Sequence variation in a minibinder against carbon monoxide dehydrogenase subunit G

The target was carbon monoxide dehydrogenase subunit G from Alphaproteobacteria.

Target sequence: MAMTMTGEIQLSAPREAVWEKLNDPDILKACIPGCEELEKTDEGGFRAVARMKVGPVSARFRGKVTLSDLDPPNGYKISGEGEGGVAGFAKGGAKVDLVEREGGTLLSYHVDAQIGGKLAQLGQRLINGTAKKMADEFFANFARAL

Starting sequence of the 77-residue minibinder: DNFEFEFEYSDDEEDEEDPNPLMRMMKFLFREYDKEVDREVKKGNISEEEGYELRKAFLALLLLLMIIAGIILAAAQ

Modelled complex:
Amino acid sequence: MAMTMTGEIQLSAPREAVWEKLNDPDILKACIPGCEELEKTDEGGFRAVARMKVGPVSARFRGKVTLSDLDPPNGYKISGEGEGGVAGFAKGGAKVDLVEREGGTLLSYHVDAQIGGKLAQLGQRLINGTAKKMADEFFANFARAL
Amino acid sequence: DNFEFEFEYSDDEEDEEDPNPLMRMMKFLFREYDKEVDREVKKGNISEEEGYELRKAFLALLLLLMIIAGIILAAAQ
Repeated sequence: MAMTMTGEIQLSAPREAVWEKLNDPDILKACIPGCEELEKTDEGGFRAVARMKVGPVSARFRGKVTLSDLDPPNGYKISGEGEGGVAGFAKGGAKVDLVEREGGTLLSYHVDAQIGGKLAQLGQRLINGTAKKMADEFFANFARAL
Repeated sequence: DNFEFEFEYSDDEEDEEDPNPLMRMMKFLFREYDKEVDREVKKGNISEEEGYELRKAFLALLLLLMIIAGIILAAAQ
């Protein structure tokens, strides 16, 4: 089962400046809550470690995020995956496009996730609505750091 | 392909307020998912072991999505 989330953000910076920040792991690390490590790979992606604690539960992700279809400064694709064991798996990806608009940049994104098994049934009601809110809030917080 | 997910728990039930609004949103989402899994376990629709794995999978998904969103926003900033 697929989950999708789309949106647009009008930015004041030109595309080339926006693209250069994508290649700065210090900026990315500062914008990802719980991020402990972020290193750029030779393939143009990142190797990441992030941690979150919710009540008595703590989780840590260690993995690689792959960038593909790189067309600086116009756009790229992002992909990564995690496995949840017995009942299903999750994969995530995004397509990002940067277009010059009104003296700045219009960033368009299309995020998709593939969710299987009972994870898809249980999380569908919450993931779509909350993922949208999460992306909107994350983008607002990151915009303030510019 | 190198994915590692380390899952740890304690007996503490106290939730800490995180000043980062994105982390607060992620914690809220996980808590809501945790409630839904608990209900399904109590109904007998999934086993306790399946519930444990679903929680881990969802948290991993949230972390992955947060990293992806962070990369998008860095390109946007």

All structures and binding outcomes described here were computed rather than measured experimentally.

The first step, A75Q, was predicted to be beneficial for binding to the target. Near the end of the binder's second helix, alanine had rested against target L22 and Y76. Glutamine kept both contacts, reached target V18, and formed hydrogen bonds with the V18 backbone and with Y76. The site apparently had room for a longer side chain and polar partners that a methyl group could not satisfy. This variant became the parent sequence.

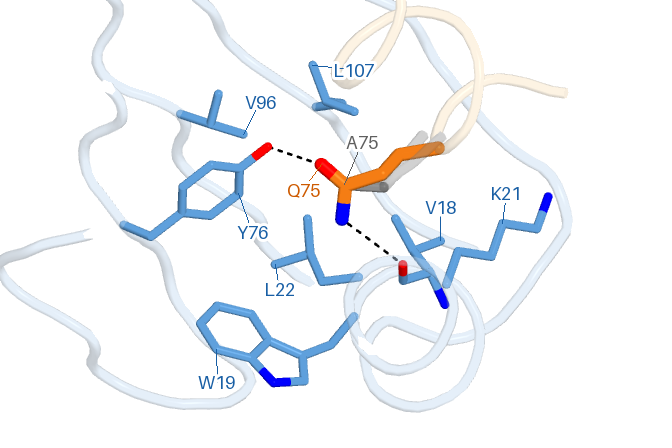
A75Q is shown with target V18, L22 and Y76, with the old side chain in gray, the new one in orange and target residues in blue. In every panel, a dashed line is a polar contact in that particular model; the discussion ignores those that don't recur across predictions.

Introducing S10T/Q75L was predicted to lower binding. In a binder loop, T10 added a hydrogen bond to the backbone of target P56. Binder L75 still touched target L22 and Y76 but lost the V18 contact and the glutamine's hydrogen bonds. That loss was a plausible cause, although the mutations were not tested separately. The pair was not retained.

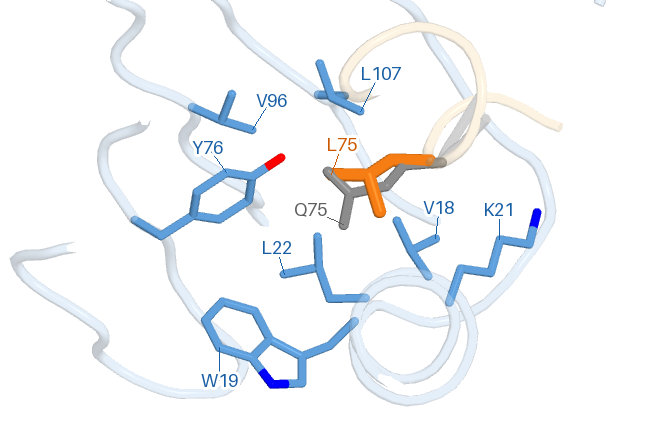
Q75L is shown among target V18, L22 and Y76.

With S10T/L64Q, the modelled binder appeared to bind more tightly. Binder T10 again added a hydrogen bond to target P56 and also touched K53. In the second helix, leucine had lain against target G80 and E81, whereas Q64 contacted target F61 and G80 and hydrogen-bonded to the backbones of E81 and G92. Either mutation could have helped by satisfying main-chain polar groups, and both were carried forward.

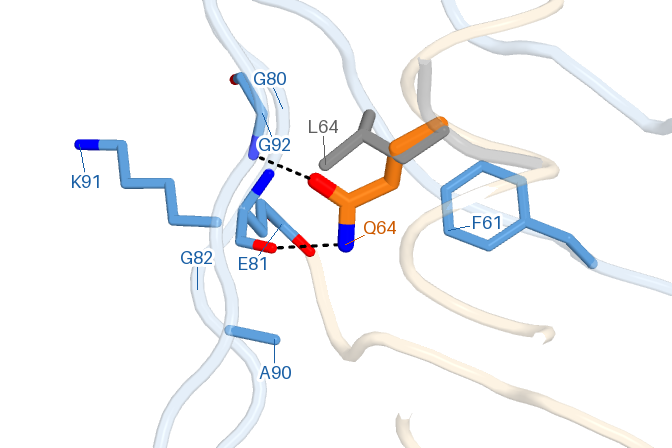
L64Q is shown beside target F61, G80, E81 and G92.

The E6G/E8Q/I71Y variant's predicted affinity decreased sharply. In the second helix, I71 had sat among target L28, I32, F46 and I78; tyrosine lost I32 and reached L22, V65 and L67. The binder shifted and its strand changed register, with position 6 pairing with target S58 instead of R60, position 8 with P56 instead of S58, and position 4 losing R62. A flexible glycine in the strand or a bulky phenol in the hydrophobic pocket could have caused the displacement. The variant was discarded.

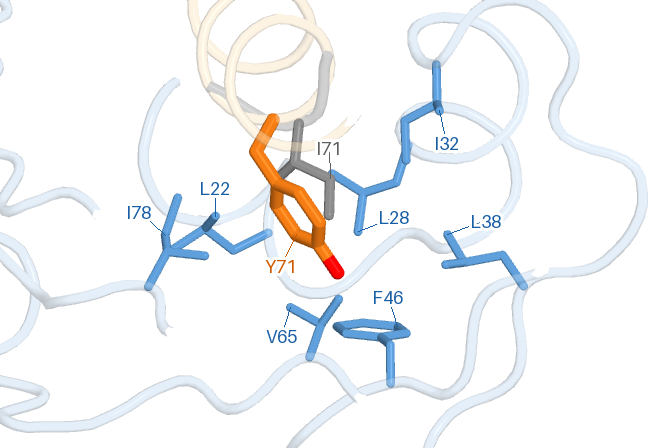
I71Y is shown with target L22, L28, I32, F46, V65 and I78.

For predicted binding, M25F/F28W was inconsequential. In the binder's first helix, M25 had contacted target M5, A135, F138 and F139, whereas phenylalanine reached only M134. Binder W28 kept target M134 and exchanged A131 for T130. The larger aromatic surfaces may have offset the lost packing, but the parent sequence stayed unchanged.

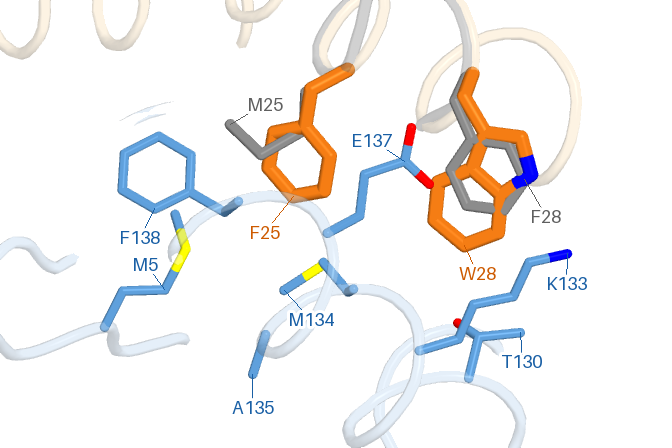
M25F/F28W is shown against target M5, T130, M134, A135 and F138.

Introducing F3Y was predicted to leave binding intact. Just ahead of the binder's strand, the ring remained against target F61 while its other contact moved from E83 to G82. Elsewhere, binder D12 gained a salt bridge with target K53. The added hydroxyl found no hydrogen-bonding partner on the target, and the mutation was not kept.

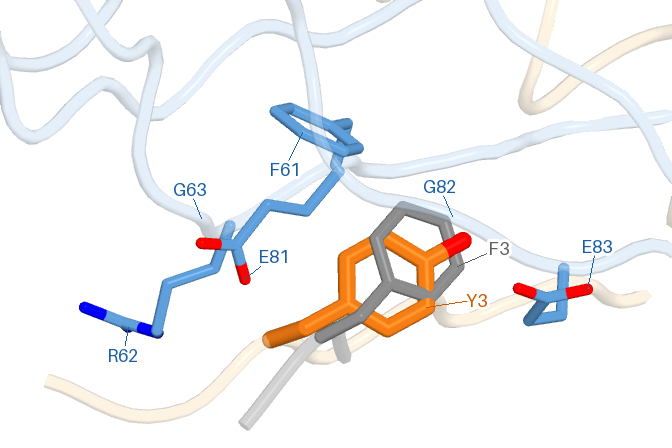
F3Y is shown near target F61, G82 and E83.

With F5V/N20Y/M23N, the binder appeared to bind less tightly in the model. In the strand, F5 had covered target A59 and F61, but valine made no stable contact. In the first helix, N23 retained target P33 and lost M52, while loop residue Y20 touched P33 as asparagine had. The loss of hydrophobic packing at two sites was a likely explanation, and all three mutations were dropped.

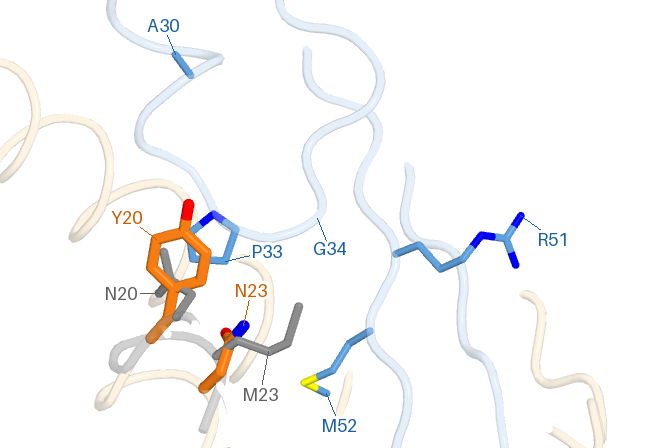
N20Y/M23N is shown beside target P33 and M52.

The E4W/E6Y/M23H variant's computed affinity decreased. Both new aromatic residues preserved the binder strand's backbone pairing with target R62 and R60, but position 4 lost its salt bridge to R62. Binder H23 kept the methionine's contacts with target P33 and M52, although nearby binder K27 lost its hydrogen bond to the target K53 backbone. Removing negative charge opposite two arginines may have been costly, as may placing a polar ring on a hydrophobic patch. The parent sequence was retained.

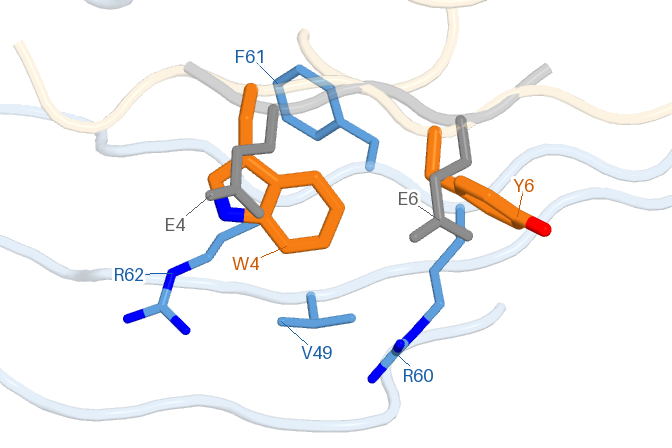
E4W/E6Y is shown opposite target R60, F61 and R62.

For binding to the target, D1G/E40S/L59M was computed to be beneficial. In the second helix, M59 kept the leucine's contact with target A59 and extended to M52. Neither residue at binder position 1 made a stable contact, and shortening first-helix residue 40 largely removed its contact with target L122. Binder E6 also gained a salt bridge with target R60. Methionine's flexible reach offered one explanation, though its contribution was not isolated. All three mutations entered the parent sequence.

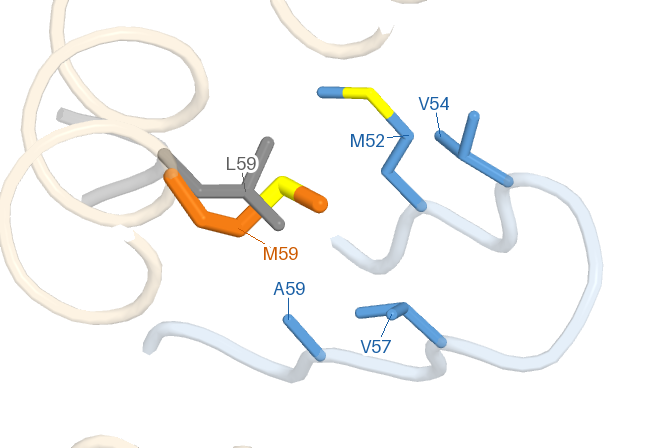
L59M is shown with target M52, V54, V57 and A59.

Introducing N2Y/L63N/I72A was predicted to lower binding greatly, and the binder could no longer be placed reliably on the target. In the parent sequence, N2 had only grazed target R62 and G63. In the second helix, however, L63 had nestled among target A50, R51, M52, A59 and F61, and I72 had met target V96. A polar amide and a short methyl group probably removed important hydrophobic support, although no new contacts could be assessed. The variant was rejected.

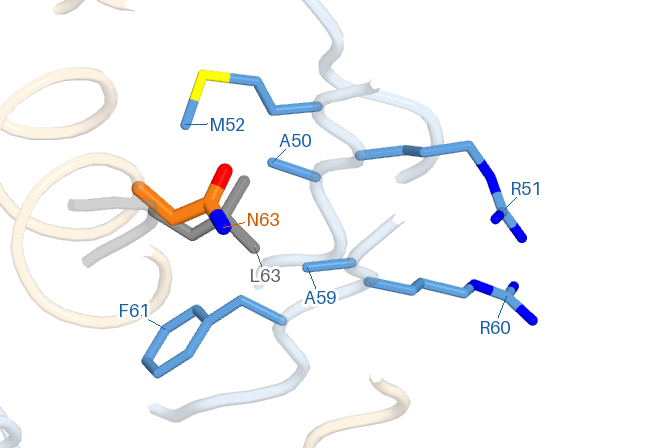
L63N is shown with target A50, M52, A59 and F61.

With Y33F, the modelled binder appeared to bind just as tightly. This first-helix ring still lay against target L119, L122, G123 and L126, but it lost the hydroxyl's hydrogen bond to the L119 backbone. Ring packing therefore seemed to matter more than that bond. Tyrosine was retained.

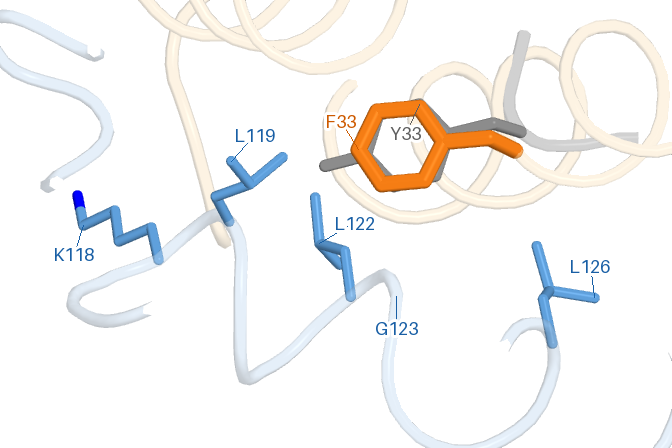
Y33F is shown against target L119, L122, G123 and L126.

When F3Y was revisited in the updated parent sequence, predicted affinity was maintained. The binder's ring exchanged target G82 for F61 and E83, again without a hydrogen bond from the hydroxyl. This loop position seemed to accept either aromatic residue, and phenylalanine stayed.

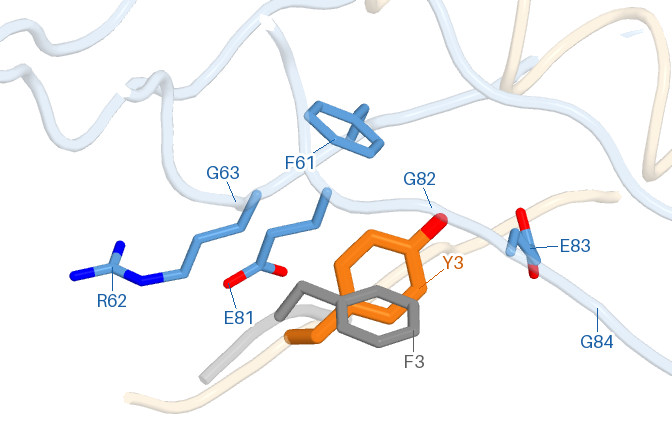
F3Y is shown alongside target F61, G82, E83 and G84.

For predicted binding, K27R/F28M/E36Q made little difference. Along the binder's first helix, R27 reproduced the lysine's contacts with target M52 and V54 and its hydrogen bond to the K53 backbone. Binder M28 kept target M134 but lost T130, and binder Q36 traded a salt bridge with target R125 for contact with L122. These exchanges may have been individually minor or mutually compensating, and none was adopted.

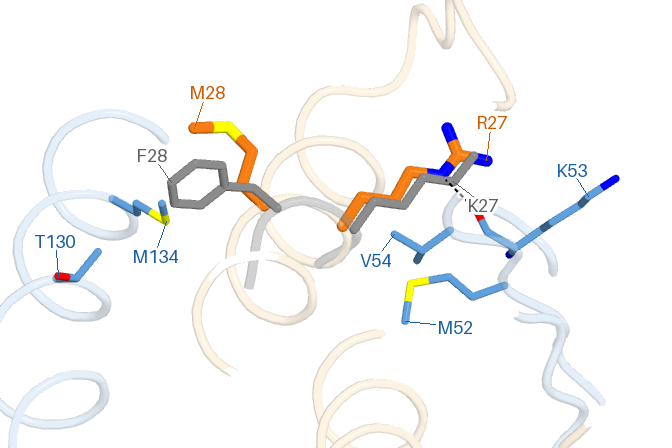
K27R/F28M is shown with target M52, K53, V54, T130 and M134.

Introducing M26W lowered computed binding. Tryptophan at this first-helix position contacted target M52, as methionine had. Packing changed along the second helix, where binder I71 lost target I32 and binder A76 lost target I9, though contacts were gained elsewhere. The rigid indole may have disturbed the fit, but the contacts gave no clear explanation. Methionine was kept.

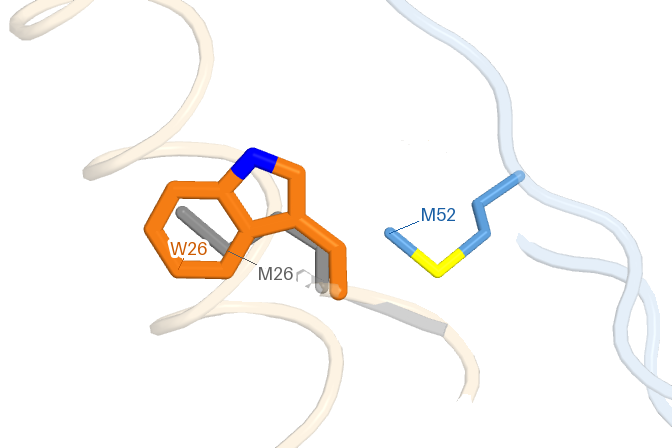
M26W is shown next to target M52.

With Q75E, the binder appeared to bind about as tightly in the model. Glutamate preserved the contacts with target L22 and Y76 and the hydrogen bond to Y76, but lost both its packing and its hydrogen bond with V18. Taken with the alanine and leucine variants, this suggested that the bond to Y76 was the more useful polar interaction. Glutamine remained in the parent sequence.

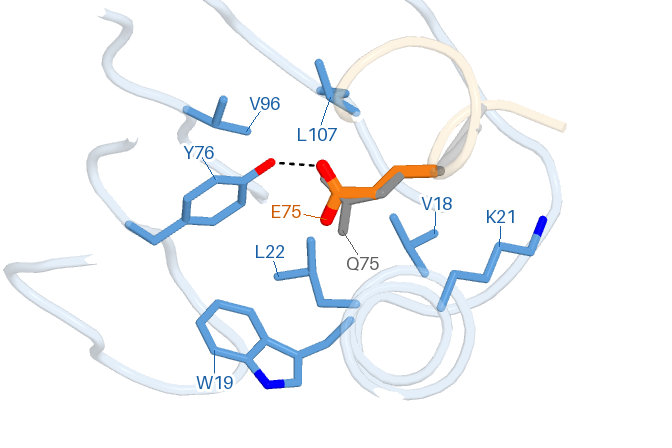
Q75E is shown among target V18, K21, L22 and Y76.

The E36D/I46Y variant's predicted affinity was maintained. The shorter acid at binder position 36 still formed a salt bridge with target R125. In the loop between the binder's helices, isoleucine had only brushed target K118 and L122, whereas tyrosine settled against K118. This peripheral contact apparently added little, and neither mutation was carried forward.

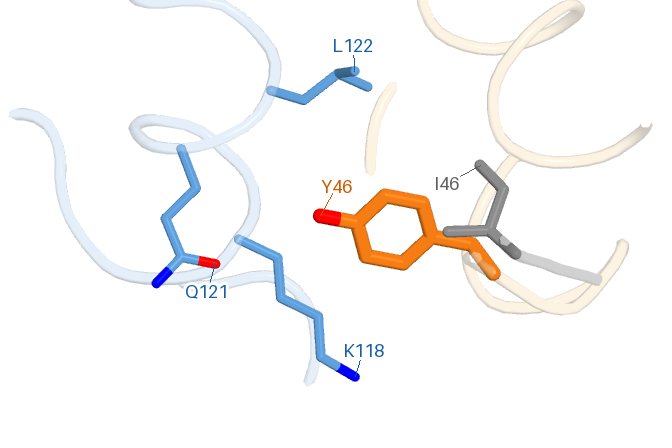
I46Y is shown near target K118, Q121 and L122.

For binding to the target, F5L was predicted to be beneficial. In the binder's strand, leucine kept target F61 but lost A59. Binder Q64 gained a hydrogen bond to the target G92 backbone, and the backbone of binder A74 gained one to target K21, while binder E4 lost its salt bridge with target R62. Leucine may have fitted more easily than phenylalanine while retaining the reach that valine lacked, though the contacts alone did not explain the improvement. The mutation was retained.

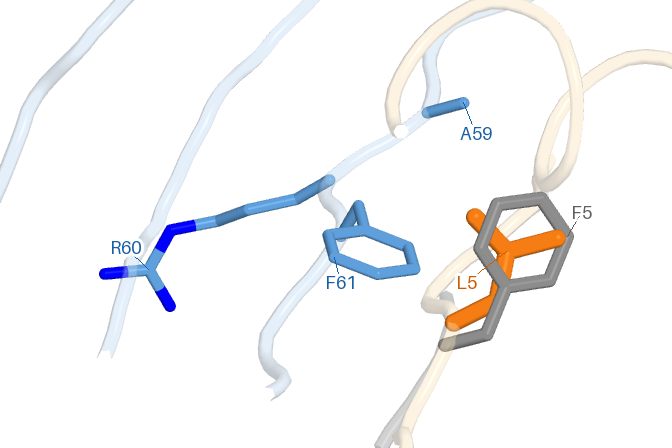
F5L is shown against target A59, R60 and F61.

The best design overall thus carried D1G/F5L/S10T/E40S/L59M/L64Q/A75Q. Its interface was modelled with confidence, and its predicted binding was far better than that of the starting sequence.

Final sequence: GNFELEFEYTDDEEDEEDPNPLMRMMKFLFREYDKEVDRSVKKGNISEEEGYELRKAFMALLLQLMIIAGIILAQAQ

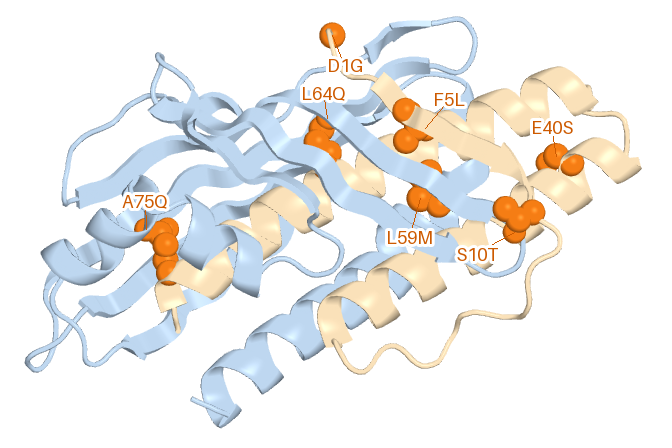
The whole final complex is shown with the target in pale blue, the binder in pale orange and side chains that differ from the start as orange spheres.

Overall, the predictions favored a binder whose residues 4 to 10 paired backbone to backbone with target P56 to R62. The preferred strand had glutamates at positions 4 and 6, facing the target's arginines, and leucine at 5. In the first helix, the predictions favored methionines at 23 and 26 against target M52, and accepted either tyrosine or phenylalanine at 33. Binder positions 3, 25, 27, 28, 36 and 46 tolerated the substitutions tried.

Along the second helix, the favored design placed aliphatic or methionine side chains at 59, 63, 67, 71 and 72 against hydrophobic target surfaces. It combined these with glutamine at 64, bonded to the target backbone, and a residue at 75 able to hydrogen-bond with target Y76. The predictions disfavored tryptophan at binder position 26. With less certainty, because the mutations came in groups, they also argued against aromatics at 4 and 6, valine at 5, glycine at 6, polar residues at 23 or 63, tyrosine at 71, alanine at 72 and leucine at 75.